Designing a nanobody against a Bacillaceae DNA polymerase

Target, DNA polymerase from Bacillaceae: MKTINIDIETYSSVDLAKSGVYRYVEADDFEVMLFAYSVDSGPVQVIDLANCESIPSEIEQAIFNENITKWAFNAQFERICLSKHFKRDLSPVDWRCTMVWSAYLGLPLSLEGAAMVTGADKQKLSEGKDLIRFFSIPCKPTKTNGGRTRNLKEHDPNRWERFKAYNRRDVETEIAIQEKLSKFPMPEAEWNNYFLDQLINDRGIKLDLELVAQAIKCDDLIRGELISRMKEITRLQPYERNY

Starting nanobody, numbered sequentially along the chain: QVQLVESGGGLVQAGGSLRLSCAVSGRIFDRSTMGWFRQAPGKEREFVATIQVAFEYTLYADSVKGRFTISRDTAKNMVFLQMNSLKIEDTALYYCAVQLRPPLSLDDYYYGMDYWGQGTQVTVSS

Predicted structure:
Amino acid sequence: MKTINIDIETYSSVDLAKSGVYRYVEADDFEVMLFAYSVDSGPVQVIDLANCESIPSEIEQAIFNENITKWAFNAQFERICLSKHFKRDLSPVDWRCTMVWSAYLGLPLSLEGAAMVTGADKQKLSEGKDLIRFFSIPCKPTKTNGGRTRNLKEHDPNRWERFKAYNRRDVETEIAIQEKLSKFPMPEAEWNNYFLDQLINDRGIKLDLELVAQAIKCDDLIRGELISRMKEITRLQPYERNY
Amino acid sequence: QVQLVESGGGLVQAGGSLRLSCAVSGRIFDRSTMGWFRQAPGKEREFVATIQVAFEYTLYADSVKGRFTISRDTAKNMVFLQMNSLKIEDTALYYCAVQLRPPLSLDDYYYGMDYWGQGTQVTVSS
Repeated sequence: MKTINIDIETYSSVDLAKSGVYRYVEADDFEVMLFAYSVDSGPVQVIDLANCESIPSEIEQAIFNENITKWAFNAQFERICLSKHFKRDLSPVDWRCTMVWSAYLGLPLSLEGAAMVTGADKQKLSEGKDLIRFFSIPCKPTKTNGGRTRNLKEHDPNRWERFKAYNRRDVETEIAIQEKLSKFPMPEAEWNNYFLDQLINDRGIKLDLELVAQAIKCDDLIRGELISRMKEITRLQPYERNY
Repeated sequence: QVQLVESGGGLVQAGGSLRLSCAVSGRIFDRSTMGWFRQAPGKEREFVATIQVAFEYTLYADSVKGRFTISRDTAKNMVFLQMNSLKIEDTALYYCAVQLRPPLSLDDYYYGMDYWGQGTQVTVSS
């Protein structure tokens, strides 16, 4: 076993786009519902965690094995969510991101866009966004839904089967993109930049906190693990890296 | 640093053909999306065509579909626009442009160009 491609489906009451993945996984109701994987670009398996299925022990061991490369499209999401799920840190140095590789080549930052531009399109399920909206984020309580704030698999078993098919299809699509990208390998120096960026993100915005400490004479020497104002130091807006 | 040099403009009769070329300097050609844009007198610059260099994914403005073909030569770091069945309304200054930033969507190719050439004049006469 050399590589694993992974895609997960999750639930959290925290808005991912507003708060980022580090806060998203800290919600009391955070859950990994589906786990799709492929070993060495082989057939995709879907583990229905919400239906009491378990990730195989050999796959869990592989996730924590530094000699096995983990791949995902936007791999930070899978890495941070799975770290929370297993209650054990996952180092970024053995995770690689197909979105980052696509970005290196100037391709769109979405799985759908990267697949279209590379010609790696698989027949896509047309309801992916609707399935995520239905199962992965809170719903409004209504008379019709009995006042619930979350849709579960039993509320629409047919959509749940399509959600599993969507989860499988996303891993298949990522593998197809990687086959196209293999003609244009990303240099290891660029991968090292990605790993460093991930390590910085995991530890928070320490550089901004150092500048804040110098400018305002803060007494908190550990504020390097807190959010900072990225614009003054790195020329970046820090809204994707909230702590 | 990126330099773009257009050539191949000129005067052509309606119904005729013309081929524009763009030479691109720098090491980023294989990681880029290239485009052709045009500006007629008194009008805003408009999208004509783009090509993603690595995978040859192409987009065209509706006004030129079926008449214009964008292509590239990665060995020469060149992009081409083959213009057939030219119309008087195709008269414009044609610009080559390059996008280095990853687009958020396919629509970003219209508005996301980072560097521009100086342009080459195409004039279509009746």

All structures and binding effects described here are predicted by computation, and none has been measured.

The first variant carries Y57I, P102L and Y109K. Nanobody Tyr57, in CDR2, rests on target Met116 and Val117. In CDR3, Pro102 lies against target Ala103 and Leu109, while Tyr109 only grazes the surface. Predicted binding is greatly reduced, and the starting design remains the running best. No reliable pose emerges. Losing an aromatic ring and a loop-stiffening proline could both matter, but the effects cannot be separated.

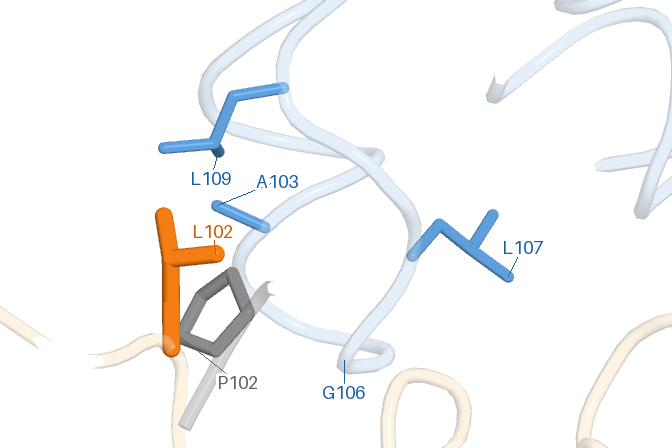
P102L laid onto the earlier pose near target Ala103 and Leu109, with the old side chain gray, the new one orange and target residues blue. The close-ups each come from a single predicted structure, whose polar contacts are dashed; the discussion ignores those that don't recur across predictions.

The next variant combines I28T, A54I and S105D. Ala54 in CDR2 touches target Phe184, while Ile28 in CDR1 and Ser105 in CDR3 have no lasting contacts. Predicted affinity is higher, and this becomes the running best. Ile54 reaches target Leu105 as well as Phe184, Asp105 hydrogen-bonds to target Ser110, and nanobody Arg31 gains a hydrogen bond to the backbone of target Tyr104. Thr28 makes no steady contact. Fuller hydrophobic packing and the added hydrogen bonds plausibly share the credit.

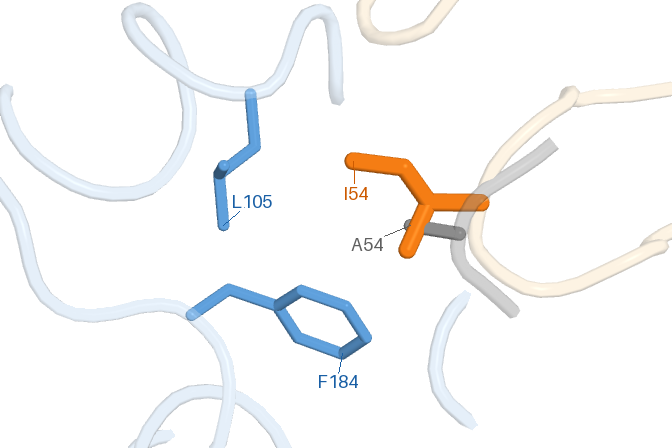
A54I beside target Leu105 and Phe184.

R31L, F55E and L104A follow. Arg31 in CDR1 lies against target Tyr104 and Leu105. Phe55 in CDR2 sits among target Leu107, Val117, Thr118, Lys180, Leu181 and Phe184, and Leu104 in CDR3 hardly meets the target. The result is a large predicted loss, with no dependable pose. Putting a carboxylate into the mostly nonpolar pocket around Phe55 is a likely cost, and leucine cannot supply arginine's side-chain hydrogen bonds.

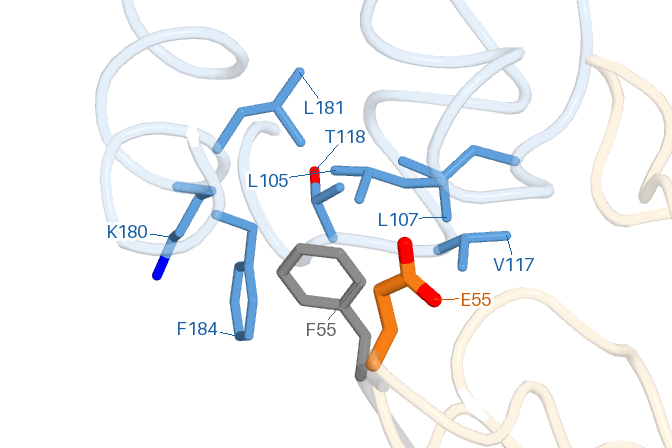
F55E laid onto the earlier pose among target Leu107, Val117, Leu181 and Phe184.

F55W, L104I and L106E change the pocket's phenylalanine, the loosely placed Leu104, and Leu106, a CDR3 residue resting on target Met116. This variant is expected to be a weaker binder. Trp55 keeps the pocket contacts and adds a hydrogen bond to the target Leu105 backbone, but nanobody Gln52 loses target Leu107. Ile104 remains peripheral, and Glu106 lies against target Gly113 and Met116. The larger ring may crowd its neighbor, or the new charge may suit this nonpolar surface poorly.

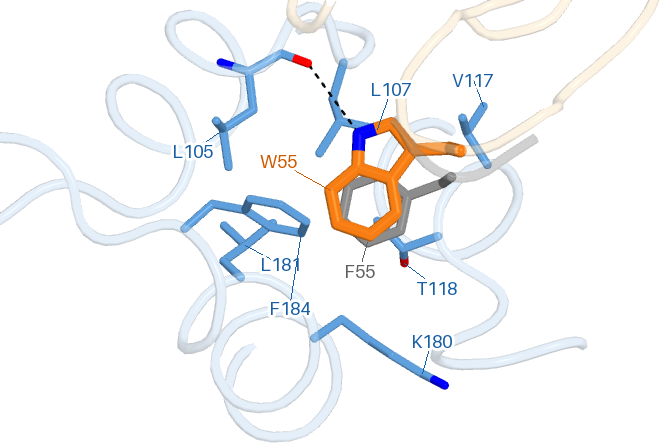
F55W among target Leu105, Leu107, Val117 and Phe184.

Next come R31S, T33Y and D105I. Arg31 and Asp105 hydrogen-bond to target Tyr104 and Ser110 respectively, while Thr33 in CDR1 brushes target Gly106. Predicted affinity is much lower. The nanobody adopts a different pose, with Ser31 out of steady contact, Tyr33 only skimming the surface and Ile105 against target Asp197. Removing polar anchors from two loops may leave the original orientation poorly supported.

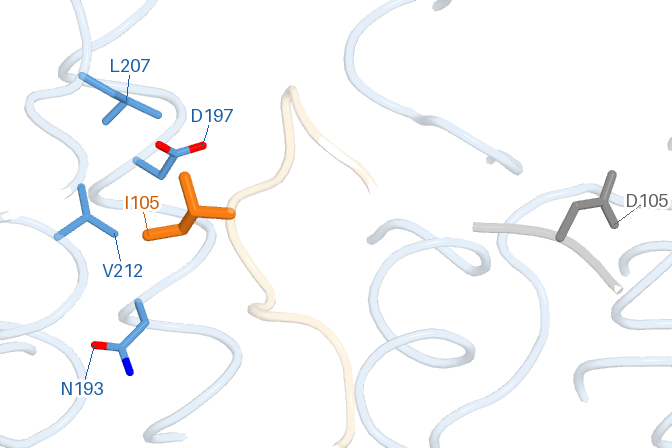
D105I near target Asn193 and Asp197, with the old binder laid onto the new pose.

Another variant makes I54A, P103A and D107T. Ile54 spans target Leu105 and Phe184. In CDR3, Pro103 sits on target Leu107 and Pro108 and forms a backbone hydrogen bond with Leu109, while Asp107 has no steady partner. Predicted binding is reduced. Ala54 loses target Leu105, Ala103 keeps the backbone bond but loses target Leu107, and Thr107 stays out of contact. Both alanines probably leave hydrophobic surface less well covered.

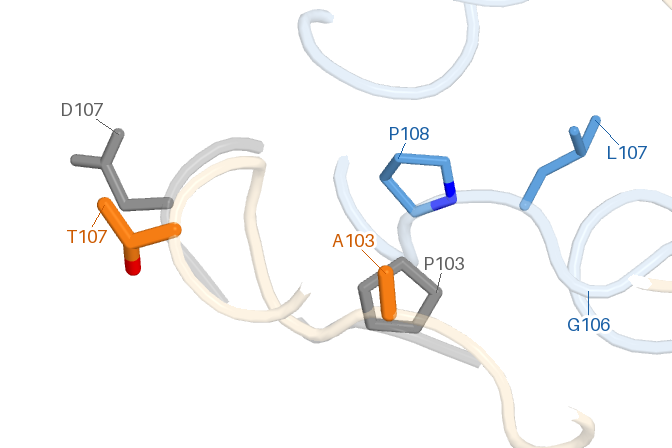
P103A and D107T near target Gly106, Leu107 and Pro108.

Q52F, L104P and G112D are tried together. Gln52 in CDR2 hydrogen-bonds to the target Leu105 backbone and touches Leu107 and Val117. Leu104 is at the fringe, and Gly112 in CDR3 has no regular contact. There is a predicted gain, making this the running best. Phe52 gives up the hydrogen bond but covers target Leu107, Pro108 and Val117. Pro104 forms a backbone hydrogen bond with target Ser110, and Asp112 has no steady partner. Nanobody Asp105 gains a salt bridge with target Lys129, while Pro103 loses target Leu107. The aromatic ring probably suits this nonpolar patch, and proline may hold CDR3 in a favorable shape.

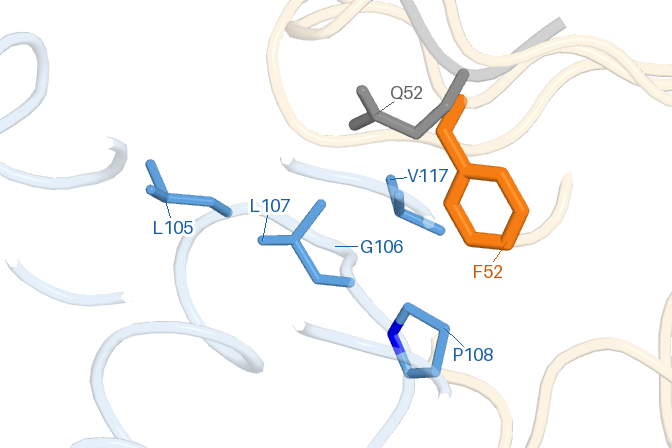
Q52F beside target Leu107, Pro108 and Val117.

With F52N, Y57N and L106F, the replacements fall on residues covering one stretch of the target: Phe52 on Leu107, Pro108 and Val117, Tyr57 on Met116 and Val117, and Leu106 on Met116. Predicted binding drops sharply, and no pose is convincing. Small polar asparagines are likely poor substitutes for aromatic rings here, which obscures any effect of Phe106.

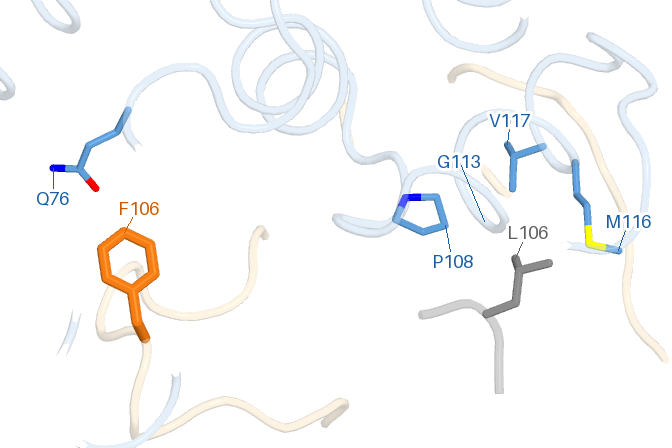
L106F laid onto the earlier pose near target Pro108, Met116 and Val117.

The following variant has R31L, F52H and P104L. Arg31 holds target Tyr104 and Leu105, Phe52 covers the patch around target Pro108, and Pro104 bonds to the target Ser110 backbone. Predicted affinity is lower. Leu31 keeps only its packing on Tyr104. His52 hydrogen-bonds to the target Leu105 backbone but misses Pro108. Nanobody Pro103 regains target Leu107, and the salt bridge to target Lys129 disappears. Leu104 retains the backbone bond, so any advantage of proline probably lies in loop shape.

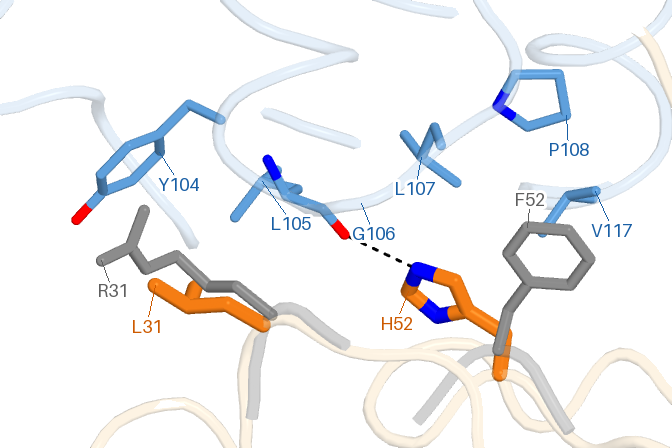
F52H and R31L near target Tyr104, Leu105, Leu107 and Val117.

R31I, F52I and F55W replace the arginine on target Tyr104 and the two phenylalanines that share target Leu107 and Val117. A much weaker binder is expected. No trustworthy pose is found, so the cause is uncertain. Isoleucine offers neither arginine's hydrogen bonding nor phenylalanine's flat face, and tryptophan may fit the pocket less comfortably.

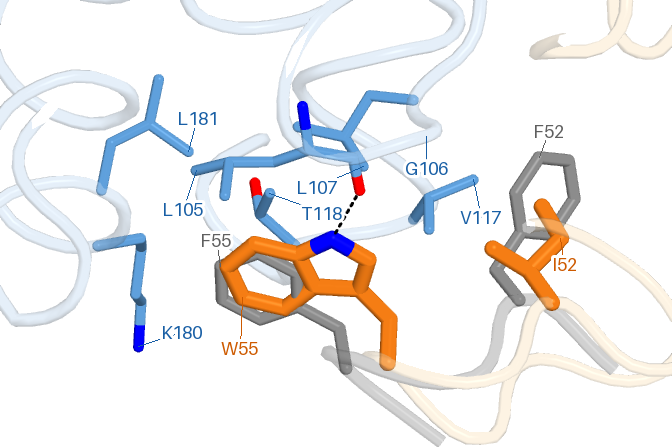
F55W and F52I near target Leu105, Leu107, Val117 and Leu181.

In R31V, P102M and P104F, the old residues are Arg31 on target Tyr104 and Leu105, Pro102 on target Ala103 and Leu109, and Pro104 on the target Ser110 backbone. The predicted loss is large, and the nanobody has no well-defined placement. Removing two prolines may loosen the CDR3 segment that pairs with the target backbone, on top of losing the arginine.

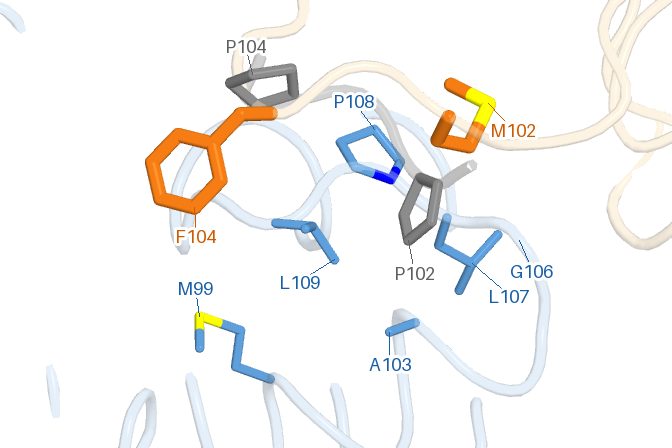
P102M and P104F near target Ala103, Pro108 and Leu109.

F52W, I54V and Y57R all lie in CDR2, where Phe52 covers target Leu107, Pro108 and Val117, Ile54 meets target Leu105 and Phe184, and Tyr57 meets target Met116 and Val117. Predicted affinity is far lower, without a credible pose. Extra bulk at 52, shorter reach at 54 and a charge at 57 could each disturb the hydrophobic fit.

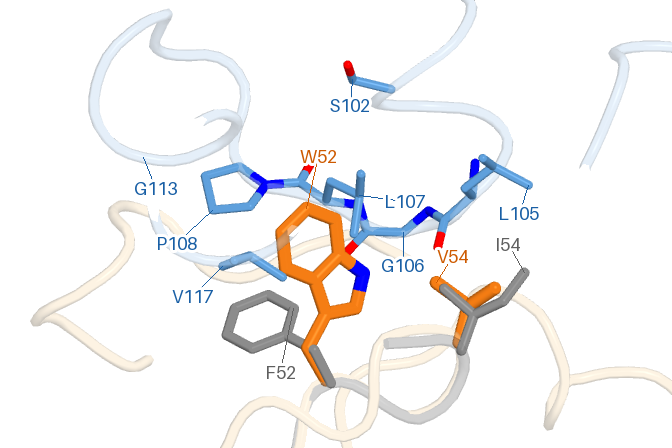
F52W and I54V laid onto the earlier pose near target Leu105, Leu107, Pro108 and Val117.

R31F, F55Y and Y57W put new aromatics in place of Arg31 on target Tyr104, Phe55 in the pocket and Tyr57 on target Met116 and Val117. Predicted binding is strongly reduced. The pose shifts, with Trp57 taking over the pocket, Tyr55 hydrogen-bonding to the target Leu105 backbone and Phe31 moving to target Gly106. Nanobody Phe52, Ile54 and Pro102 each lose a partner, and nanobody Lys65 approaches the like-charged target Lys122. Filling the pocket is apparently insufficient when the surrounding fit is disturbed.

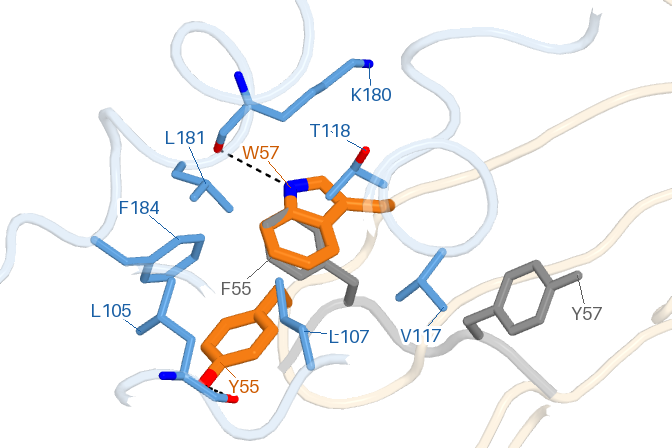
F55Y and Y57W among target Leu105, Leu107, Val117 and Phe184.

The next set is R31W, P104I and L106W, at residues touching target Tyr104, Ser110 and Met116 respectively. The prediction is for a far weaker binder. In a shifted pose, Trp31 lies on target Leu105, Leu107 and Phe184, Trp106 lies on target Leu107, Pro108 and Val117, and Ile104 loses steady contact. Nanobody Phe52 and Phe55 both lose packing, suggesting that the tryptophans compete for surface that CDR2 already covers.

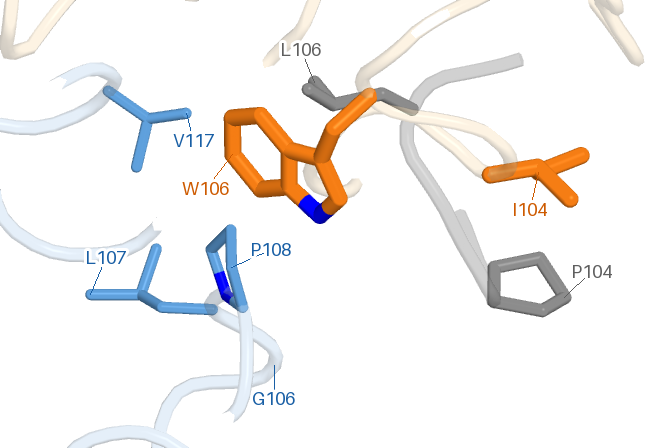
L106W and P104I near target Leu107, Pro108 and Val117, with the old binder laid onto the new pose.

M34V, Q99R and M113Y alter Met34 in CDR1 and Gln99 and Met113 in CDR3, none of which steadily touches the target. Predicted binding is improved, and the variant becomes the running best. The new side chains also lack steady target contacts, so direct interactions do not explain the result. An effect on how the loops are supported is possible.

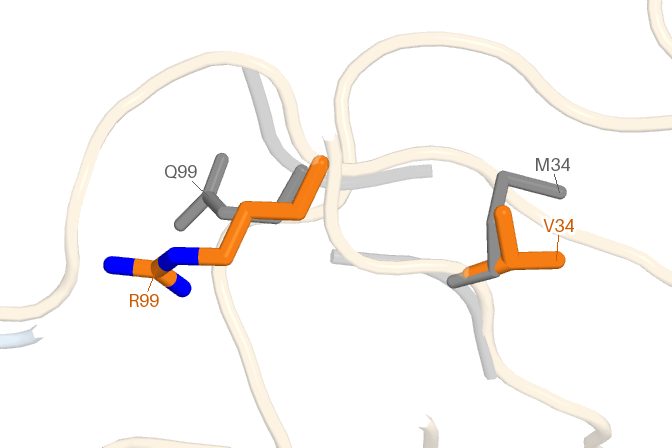
M34V and Q99R, with no target residue close enough to be drawn.

I54L, P103V and D107F come next. Ile54 touches target Leu105 and Phe184, Pro103 meets target Pro108 and Leu109, and Asp107 now forms a salt bridge with target Lys124. The outcome is a predicted loss. Leu54 keeps both partners, but Val103 retains only its backbone bond and Phe107 has no steady contact. Nanobody Pro102, Pro104 and Asp105 lose their links to target Gly106, Leu109 and Ser110 respectively. The damage therefore seems to center on the seating of CDR3.

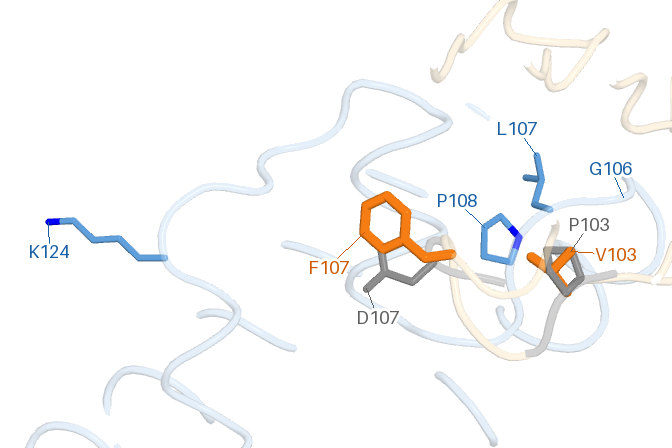
P103V and D107F near target Leu107, Pro108 and Lys124.

I54A, D105S and D107S replace the isoleucine on target Leu105 and Phe184 and the aspartates paired with target Ser110 and Lys124. Predicted affinity is lower. Ala54 reaches only Phe184, Ser105 merely skims the target, and Ser107 has no steady partner. The shorter side chains probably cannot maintain these interactions, though their separate costs are unknown.

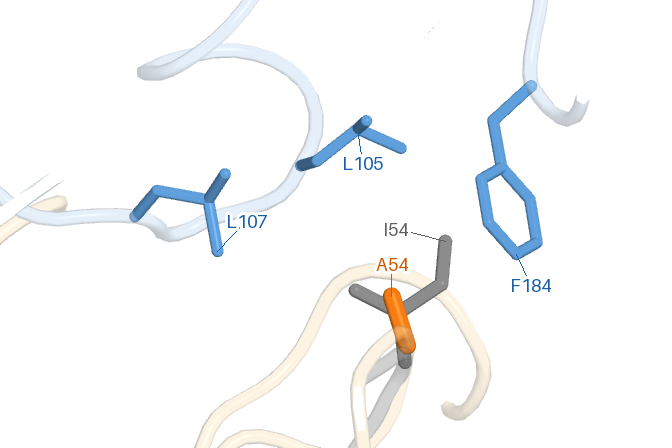
I54A beside target Leu105, Leu107 and Phe184.

The best design overall carries I28T, M34V, Q52F, A54I, Q99R, L104P, S105D, G112D and M113Y. Its predicted affinity is far higher than that of the start, and its interface is modelled with confidence.

Final nanobody: QVQLVESGGGLVQAGGSLRLSCAVSGRTFDRSTVGWFRQAPGKEREFVATIFVIFEYTLYADSVKGRFTISRDTAKNMVFLQMNSLKIEDTALYYCAVRLRPPPDLDDYYYDYDYWGQGTQVTVSS

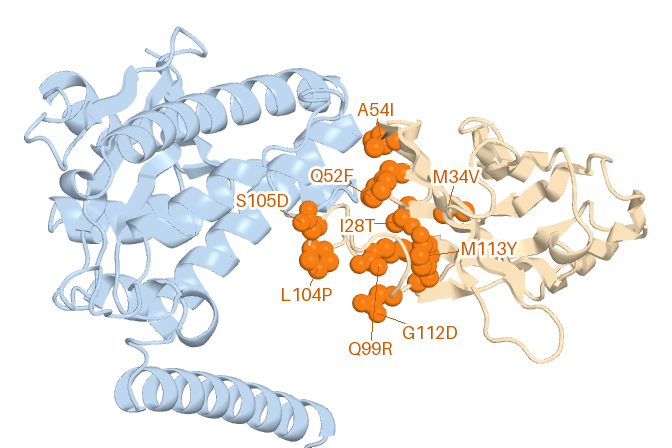
The final complex, with the target pale blue, the nanobody pale orange and side chains that differ from the start as orange spheres.

Because replacements always come in groups, preferences at single positions are inferences. The predictions favor a closely fitted hydrophobic CDR2: Phe55 in the pocket lined by target Leu107, Val117, Leu181 and Phe184, Phe52 over target Pro108, Ile54 against target Leu105 and Phe184, and Tyr57 on target Met116 and Val117. In CDR1 they favor Arg31, which both packs against target Tyr104 and hydrogen-bonds to its backbone.

In CDR3 the predictions favor prolines at 102 to 104, presenting backbone to target Leu109 and Ser110. These are followed by Asp105 for target Ser110, a medium-sized nonpolar Leu106 for target Pro108 and Met116, and Asp107 for target Lys124. They disfavor replacing Arg31 or the prolines, shrinking Ile54, putting charges or small polar groups on the hydrophobic patch, and adding tryptophans where smaller side chains already fit.